Biochemist: The target is the YqcC-like domain-containing protein from Alteromonas halophila.

Target sequence: MAGAGNTVSQQVQQLLAQLEAELKKQGEWATISPHPSQLASQAPFAVDTLTFCEWLQFIFLPKLSALVEQGQPLPPMAIAPAAEVYLPQQLEQGAEEVIAVLVKLDAMANNA

Starting minibinder: SRERLERIAAMSEEELERLFRELGRREREFMGSPSEPPPSREEAREIAEDGKEAKAILRELRRRAQ

Co-folded model of the target and the binder:
């Protein structure tokens, strides 16, 4: 598997799974999808219709998963600093654990 | 913030709509340009603050429409 495929791709997939696990641990993994109009928001991070954790679950993760499945490079990104603005006020605990995974994802995107 | 709300209240509807589109554009470019250098930490925090600004703009536009 690793020798036949993209090792960077496997590492990104593991980080996406870690992000999902951290959101579940914090009780922030929704079982009901937002309405399509909420996902179509033109505001930064869909902040008018979604929490930041919902943006991660329903917009960010699917976008990165699709790129990885298509063999596409991740775009340059700095999601962890953005999360530092939103998550401490949304989570009673565990913001640092979510942010730590995002730091690793940013590094994968920016050091490739 | 109160300064943000006062600034938004003083803007015309046309200015608010233009700013809202610009804030959305900045966020989309932040994520969608693999040939550009990575954003700095400060730029990323500014994009997150743009989200707060965009939310306040939409609230004000809804208030004016009532």
């Amino acid at each position: 598997m690793a020798g036949a495929g993209n090792t960077v791709s496997q590492q990104v997939q593991q980080l996406l799974a870690q992000l999902e696990a951290e959101l579940k641990k914090q009780g922030e993994w929704a079982t009901i999808s937002p309405h399509p109009s909420q996902l179509a928001s033109q505001a930064p991070f869909a902040v008018d219709t979604l929490t930041f954790c919902e943006w991660l679950q329903f917009i960010f993760l699917p976008k990165l998963s699709a790129l990885v499945e298509q063999g596409q490079p991740l775009p340059p990104m700095a999601i962890a600093p953005a999360a530092e603005v939103y998550l401490p006020q949304q989570l009673e605990q565990g913001a640092e654990e979510v942010i730590a995974v995002l730091v690793k994802l940013d590094a994968m995107a920016n050091n490739a | 913030s109160r300064e943000r709300l006062e600034r938004i209240a003083a803007m015309s509807e046309e200015e608010l709509e233009r700013l809202f589109r610009e804030l959305g554009r900045r966020e989309r470019e932040f994520m969608g340009s693999p040939s550009e250098p990575p954003p700095s930490r400060e730029e990323a925090r500014e994009i997150a603050e743009d989200g707060k600004e965009a939310k306040a703009i939409l609230r004000e536009l809804r208030r004016r429409a009532q």

All structures and outcomes here come from computation, not measurement.

The first trial substitutes Lys52→Leu in the binder. What happens?

Structural biologist: The modelled interface improves, and this becomes the baseline. Lys52, in helix 3, only grazes the target's Val85 and Tyr86, whereas leucine rests against both and reaches Gln89. An uncharged, branched side chain probably suits this largely hydrophobic patch better.

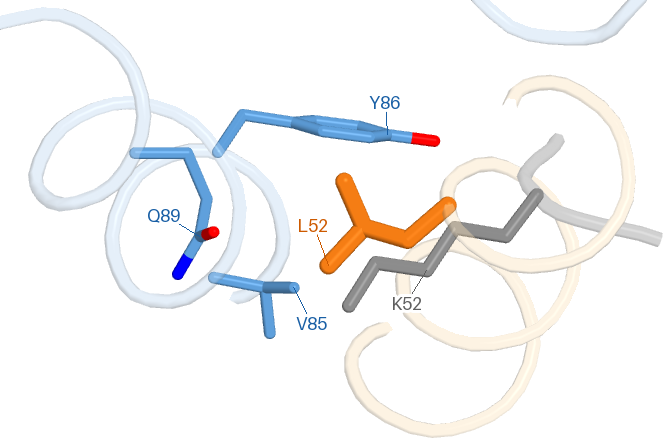
Lys52→Leu, with the old side chain gray, the new one orange, and target Val85, Tyr86 and Gln89 blue. Here and below, any dashes link polar atoms that lie close in one sampled model; the text goes by what most predictions agree on, which may be fewer bonds.

Biochemist: What about Phe20→Leu and Glu27→Gln in helix 2, with Asp50→Glu and Lys55→Leu in helix 3?

Structural biologist: The result is far superior by the score, and all four carry forward. The binder shifts, and Leu55 adds target Asp48 to lysine's contact with Val47. Position 27 trades target Pro44 for Phe45. Leu20 brushes the same target loop, where phenylalanine had no steady partner, while position 50 stays out of contact. A better fit along this loop is plausible, but no single substitution can take the credit.

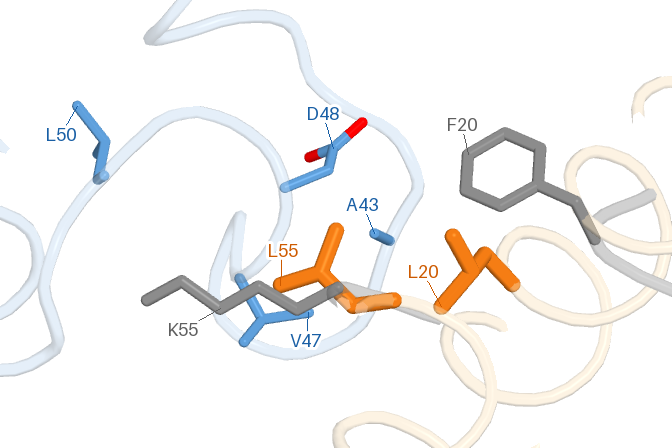
Lys55→Leu and Phe20→Leu, with target Ala43, Val47, Asp48 and Leu50.

Biochemist: How do Ala44→Arg, Glu49→Arg and Leu55→Gln fare, all in helix 3?

Structural biologist: By the model, binding is far less likely. The variant cannot be placed reliably, so only the old contacts offer clues. Ala44 sits against target Pro81 and Glu49 against target Val85, where arginines may be too bulky, and glutamine could weaken the nonpolar contact with target Val47.

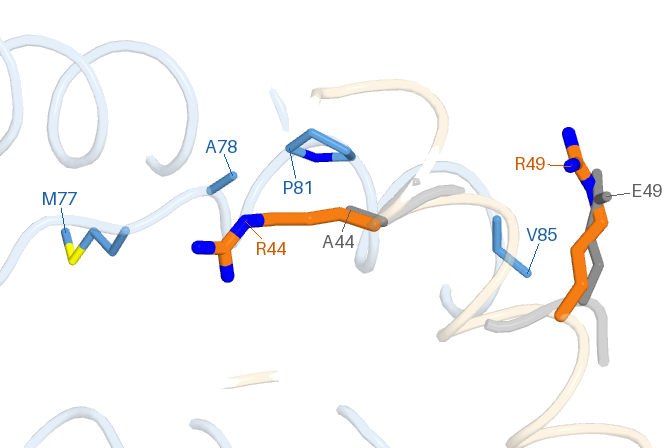
Ala44→Arg and Glu49→Arg, with target Met77, Ala78, Pro81 and Val85.

Biochemist: And Leu20→Arg alone?

Structural biologist: The modelled interface deteriorates sharply. Leucine skims target Gln42, Ala43, Pro44 and Val47, but arginine finds no lasting partner. The binder moves, and its Arg21, Leu23 and Gln27 lose contacts with that loop. A long, charged side chain seems to fit poorly here.

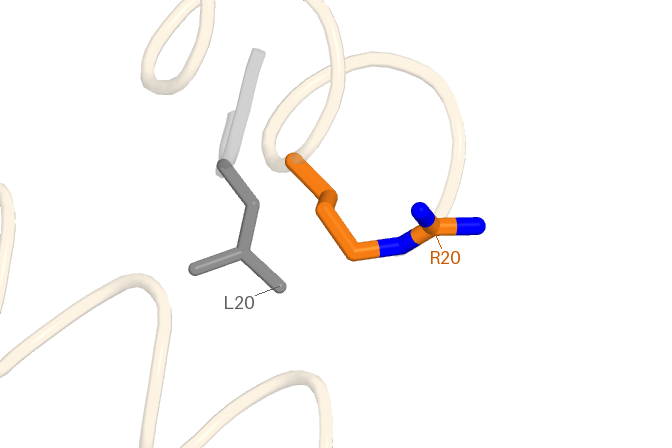
Leu20→Arg, with the old binder overlaid on the new pose and no target residue near enough to draw.

Biochemist: The next trial combines Phe30→Leu, Leu52→Ala and Leu55→Asn. What follows?

Structural biologist: It is far inferior by the score, with no dependable placement. In the baseline, Phe30 of helix 2 nestles among target Trp55, Phe60, Lys63 and Leu64, while the two leucines cover target Tyr86, Val47 and Asp48. Smaller or more polar replacements presumably sacrifice hydrophobic burial.

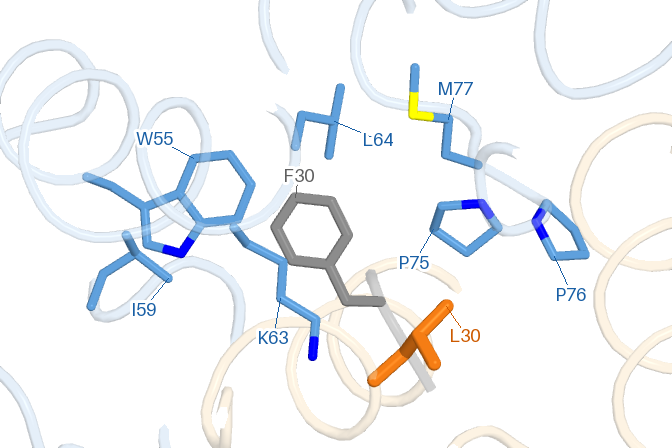
Phe30→Leu, with target residues including Trp55, Lys63, Leu64 and Met77.

Biochemist: What does Leu23→Val do in helix 2?

Structural biologist: It makes binding much less likely, by the model. Valine still meets target Pro44, but binder Glu29 loses its contacts with target Phe45 and Trp55, including a hydrogen bond to the Phe45 backbone. The shorter, beta-branched residue may alter how the helix sits, though the local contact doesn't explain the drop.

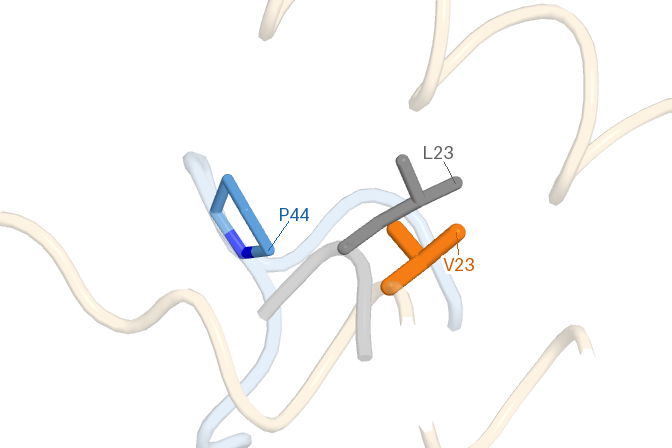
Leu23→Val beside target Pro44, with the old binder overlaid on the new pose.

Biochemist: Suppose helix 3 takes Arg45→Ala, Glu49→Asp, Leu52→Glu and Arg59→Tyr.

Structural biologist: That design is greatly inferior by the score, and its position on the target is uncertain. Alanine cannot keep Arg45's salt bridge to target Glu84, and Glu52 puts a charge where leucine covered target Tyr86. Either could be costly, as could the changes beside target Val85 at position 49 and target Asp48 at position 59.

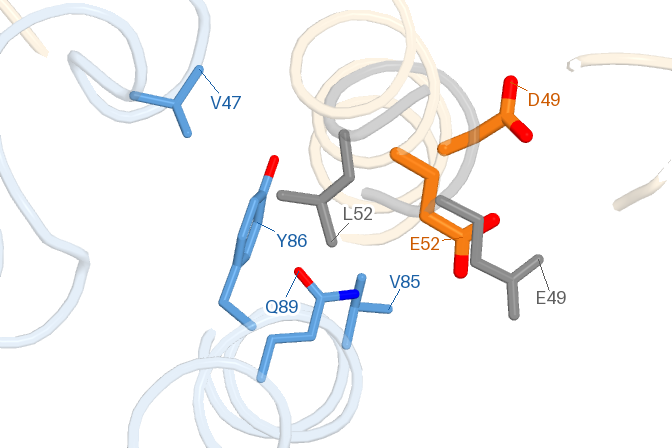
Leu52→Glu and Glu49→Asp, with target Val47, Val85, Tyr86 and Gln89.

Biochemist: What comes of Gln27→Arg, Arg45→Thr and Ala48→Gly?

Structural biologist: Predicted binding becomes far less likely, and no trustworthy arrangement emerges. Ala48 in helix 3 normally tucks against target Ala82, Val85 and Tyr86. Glycine removes that methyl group and may loosen the helix. The trial also gives up Arg45's salt bridge and replaces the glutamine lying on target Phe45, so the causes cannot be separated.

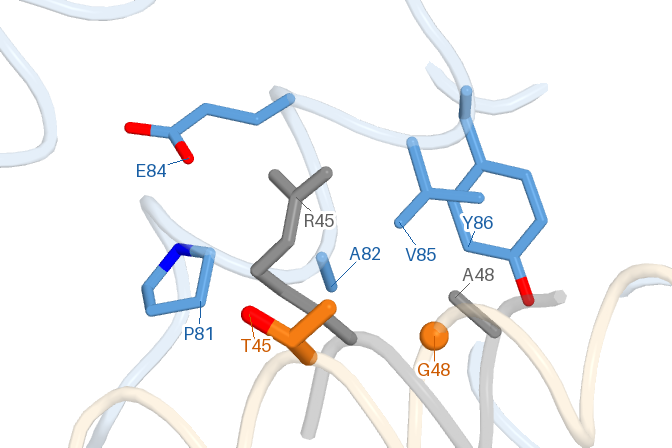
Ala48→Gly and Arg45→Thr, with target Pro81, Ala82, Glu84, Val85 and Tyr86.

Biochemist: And Gln27→Leu, Glu29→Lys, Ser33→Ile and Arg41→His?

Structural biologist: The modelled interface deteriorates greatly. Leu27 lies against target Pro44 and Phe45, but Lys29 loses glutamate's hold on target Phe45 and Trp55. In the binder's loop, Ile33 drops a faint contact with target Pro76. In helix 3, His41 offers target Glu84 a hydrogen bond in place of a salt bridge. Binder Phe30 also loses partners, and together these losses may outweigh the added packing.

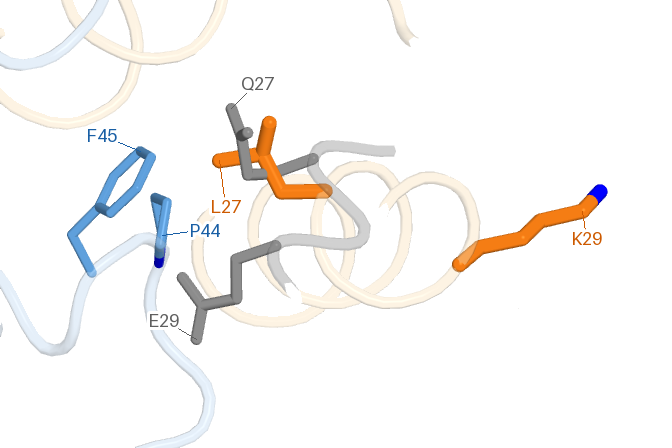
Glu29→Lys and Gln27→Leu near target Pro44 and Phe45, with the old binder overlaid on the new pose.

Biochemist: How about Gly24→Glu, in helix 2?

Structural biologist: By the score, it is far inferior. Glycine lies just within reach of target Gln42, Ala43 and Pro44. Glutamate makes no stable contact, and the binder shifts, breaking contacts made by its Arg21, Leu23 and Gln27. This close approach probably leaves little room for a charged side chain.

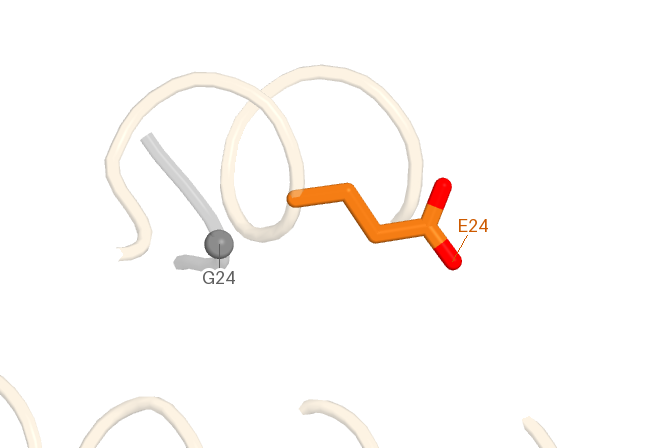
Gly24→Glu, with the old binder overlaid on the new pose and no target residue near enough to draw.

Biochemist: What happens with Phe30→Pro, Glu36→Asp and Ala44→Glu?

Structural biologist: The model makes binding much less likely. Pro30 keeps target Trp55 and gains Phe45, but gives up Phe60, Lys63 and Leu64. Asp36, in the loop, grazes target Pro76, and Glu44 reaches target Ala78 as well as Pro81. Yet the binder moves and sheds other helix 2 contacts, perhaps because proline distorts that helix.

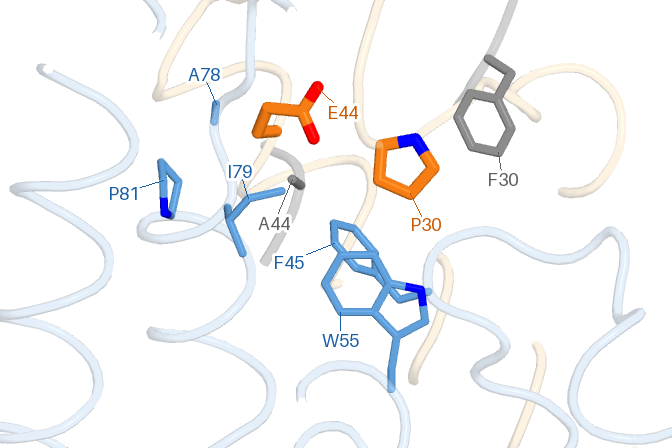
Phe30→Pro and Ala44→Glu near target Phe45, Trp55, Ala78 and Pro81, with the old binder overlaid on the new pose.

Biochemist: And Arg18→Glu, Glu36→Gly and Ala44→Ile?

Structural biologist: The modelled interface improves, and all three enter the baseline. Where alanine met only target Pro81, Ile44 spans Ala78, Pro81 and Ala82. Position 18 in helix 2 remains out of contact, and Gly36 just brushes target Pro76. Binder Gln27 also takes over from Glu29 in hydrogen bonding to the target's Phae45 backbone. Fuller coverage of a nonpolar patch is a plausible reason, though isoleucine's effect is not isolated.

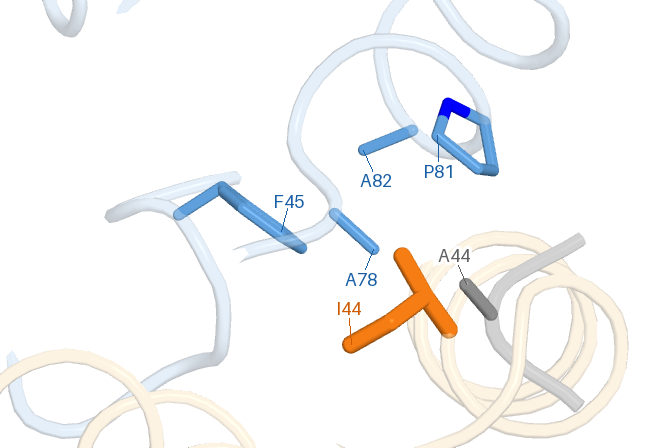
Ala44→Ile, with target Phe45, Ala78, Pro81 and Ala82.

Biochemist: How do Arg28→Asn and Met31→Phe in helix 2 fare alongside Leu52→Val?

Structural biologist: The design is inferior by the score. Phe31 adds target Phe60 and Leu64 to methionine's contact with Lys63, and Val52 still meets target Tyr86. However, Asn28 loses arginine's hydrogen bonds to target Gln42 and its backbone. Asparagine is probably too short, and the extra packing apparently fails to compensate.

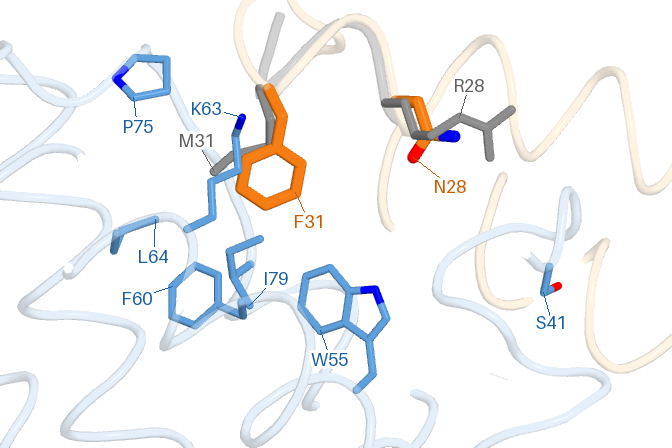
Met31→Phe and Arg28→Asn, with target residues including Ser41, Phe60, Lys63 and Leu64.

Biochemist: What about Gly24→Pro, Gln27→Lys and Leu55→Phe?

Structural biologist: There is a large deterioration in the modelled interface. Phe55 retains target Val47 and Asp48, but Pro24 has no steady partner. Lys27 merely skims target Gln42, abandoning glutamine's contacts with Pro44 and Phe45. Binder Arg28 and Arg59 also lose hydrogen bonds to the target backbone, suggesting a disturbed fit along that loop.

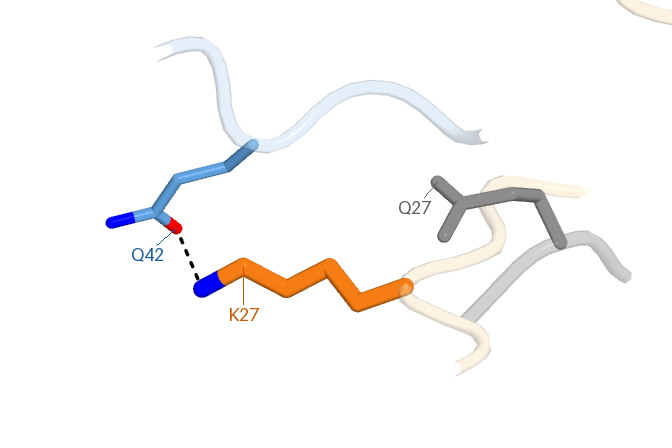
Gln27→Lys near target Gln42, with the old binder overlaid on the new pose.

Biochemist: Take Arg21→Gln, Arg28→Tyr, Ile44→Pro and Leu52→Val. What is the outcome?

Structural biologist: Binding is far less likely by the model, which cannot settle on a placement. In the baseline, both arginines engage target Gln42 from helix 2, so that attachment may suffer. Proline could also disrupt helix 3 opposite target Pro81, and valine offers target Tyr86 less surface.

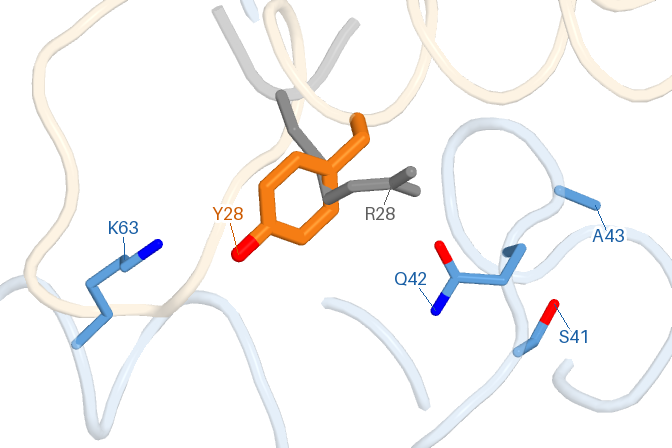
Arg28→Tyr near target Ser41, Gln42, Ala43 and Lys63, with the variant overlaid on the earlier design's pose.

Biochemist: And Leu20→Tyr, Ile44→Leu, Arg45→Glu and Glu49→Asp?

Structural biologist: This variant is far inferior by the score, and its contacts are too uncertain to read. Glu45 replaces a salt bridge to target Glu84 with likely repulsion. The other substitutions reshape side chains that lay against target Ala43, Pro81 and Val85, and may contribute too. The baseline stands.

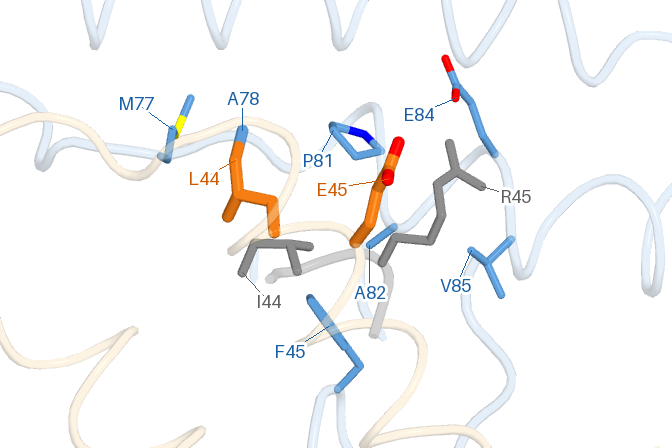
Ile44→Leu and Arg45→Glu, with target residues including Ala78, Pro81, Glu84 and Val85.

Biochemist: Which design is best overall?

Structural biologist: The one from the twelfth trial, which is far superior to the start by the score and has a confidently predicted interface. It carries Arg18→Glu, Phe20→Leu, Glu27→Gln, Glu36→Gly, Ala44→Ile, Asp50→Glu, Lys52→Leu and Lys55→Leu.

Final sequence: SRERLERIAAMSEEELEELLRELGRRQREFMGSPSGPPPSREEIREIAEEGLEALAILRELRRRAQ

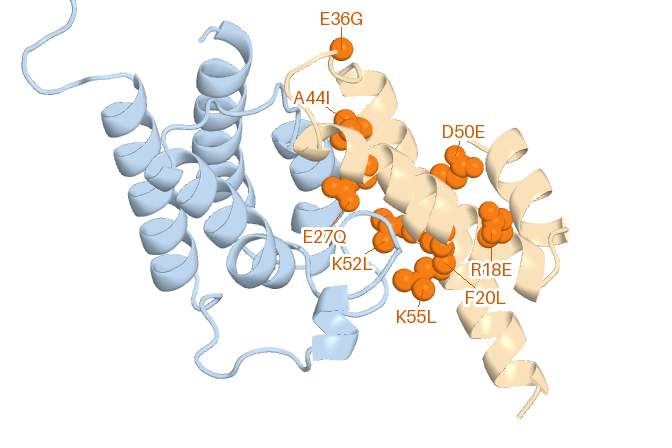
The final complex, with the target pale blue, the binder pale orange, and side chains that differ from the start as orange spheres.

Biochemist: So what does this target want from a binder?

Structural biologist: Against the target surface from Ala78 to Tyr86, the predictions favor nonpolar side chains on binder helix 3: Ile44, a small Ala48 and Leu52, with positive Arg41 and Arg45 pairing with target Glu84. Of the gains, only Leu52's is established by a single substitution.

Along the target loop from Gln42 to Asp48, they favor leucines at binder positions 20, 23 and 55 and glycine at 24, with Gln27, Arg28 and Arg59 hydrogen bonding to the target backbone. Binder Phe30 and Met31 add hydrophobic packing against target Met77 and Lys63.

The predictions disfavor arginine at 20, valine at 23 and glutamate at 24, each on its own. Less directly, the combined substitutions argue against prolines in the contacting helices, polar replacements for Leu52 or Leu55, and giving up the arginines that engage target Gln42 and Glu84.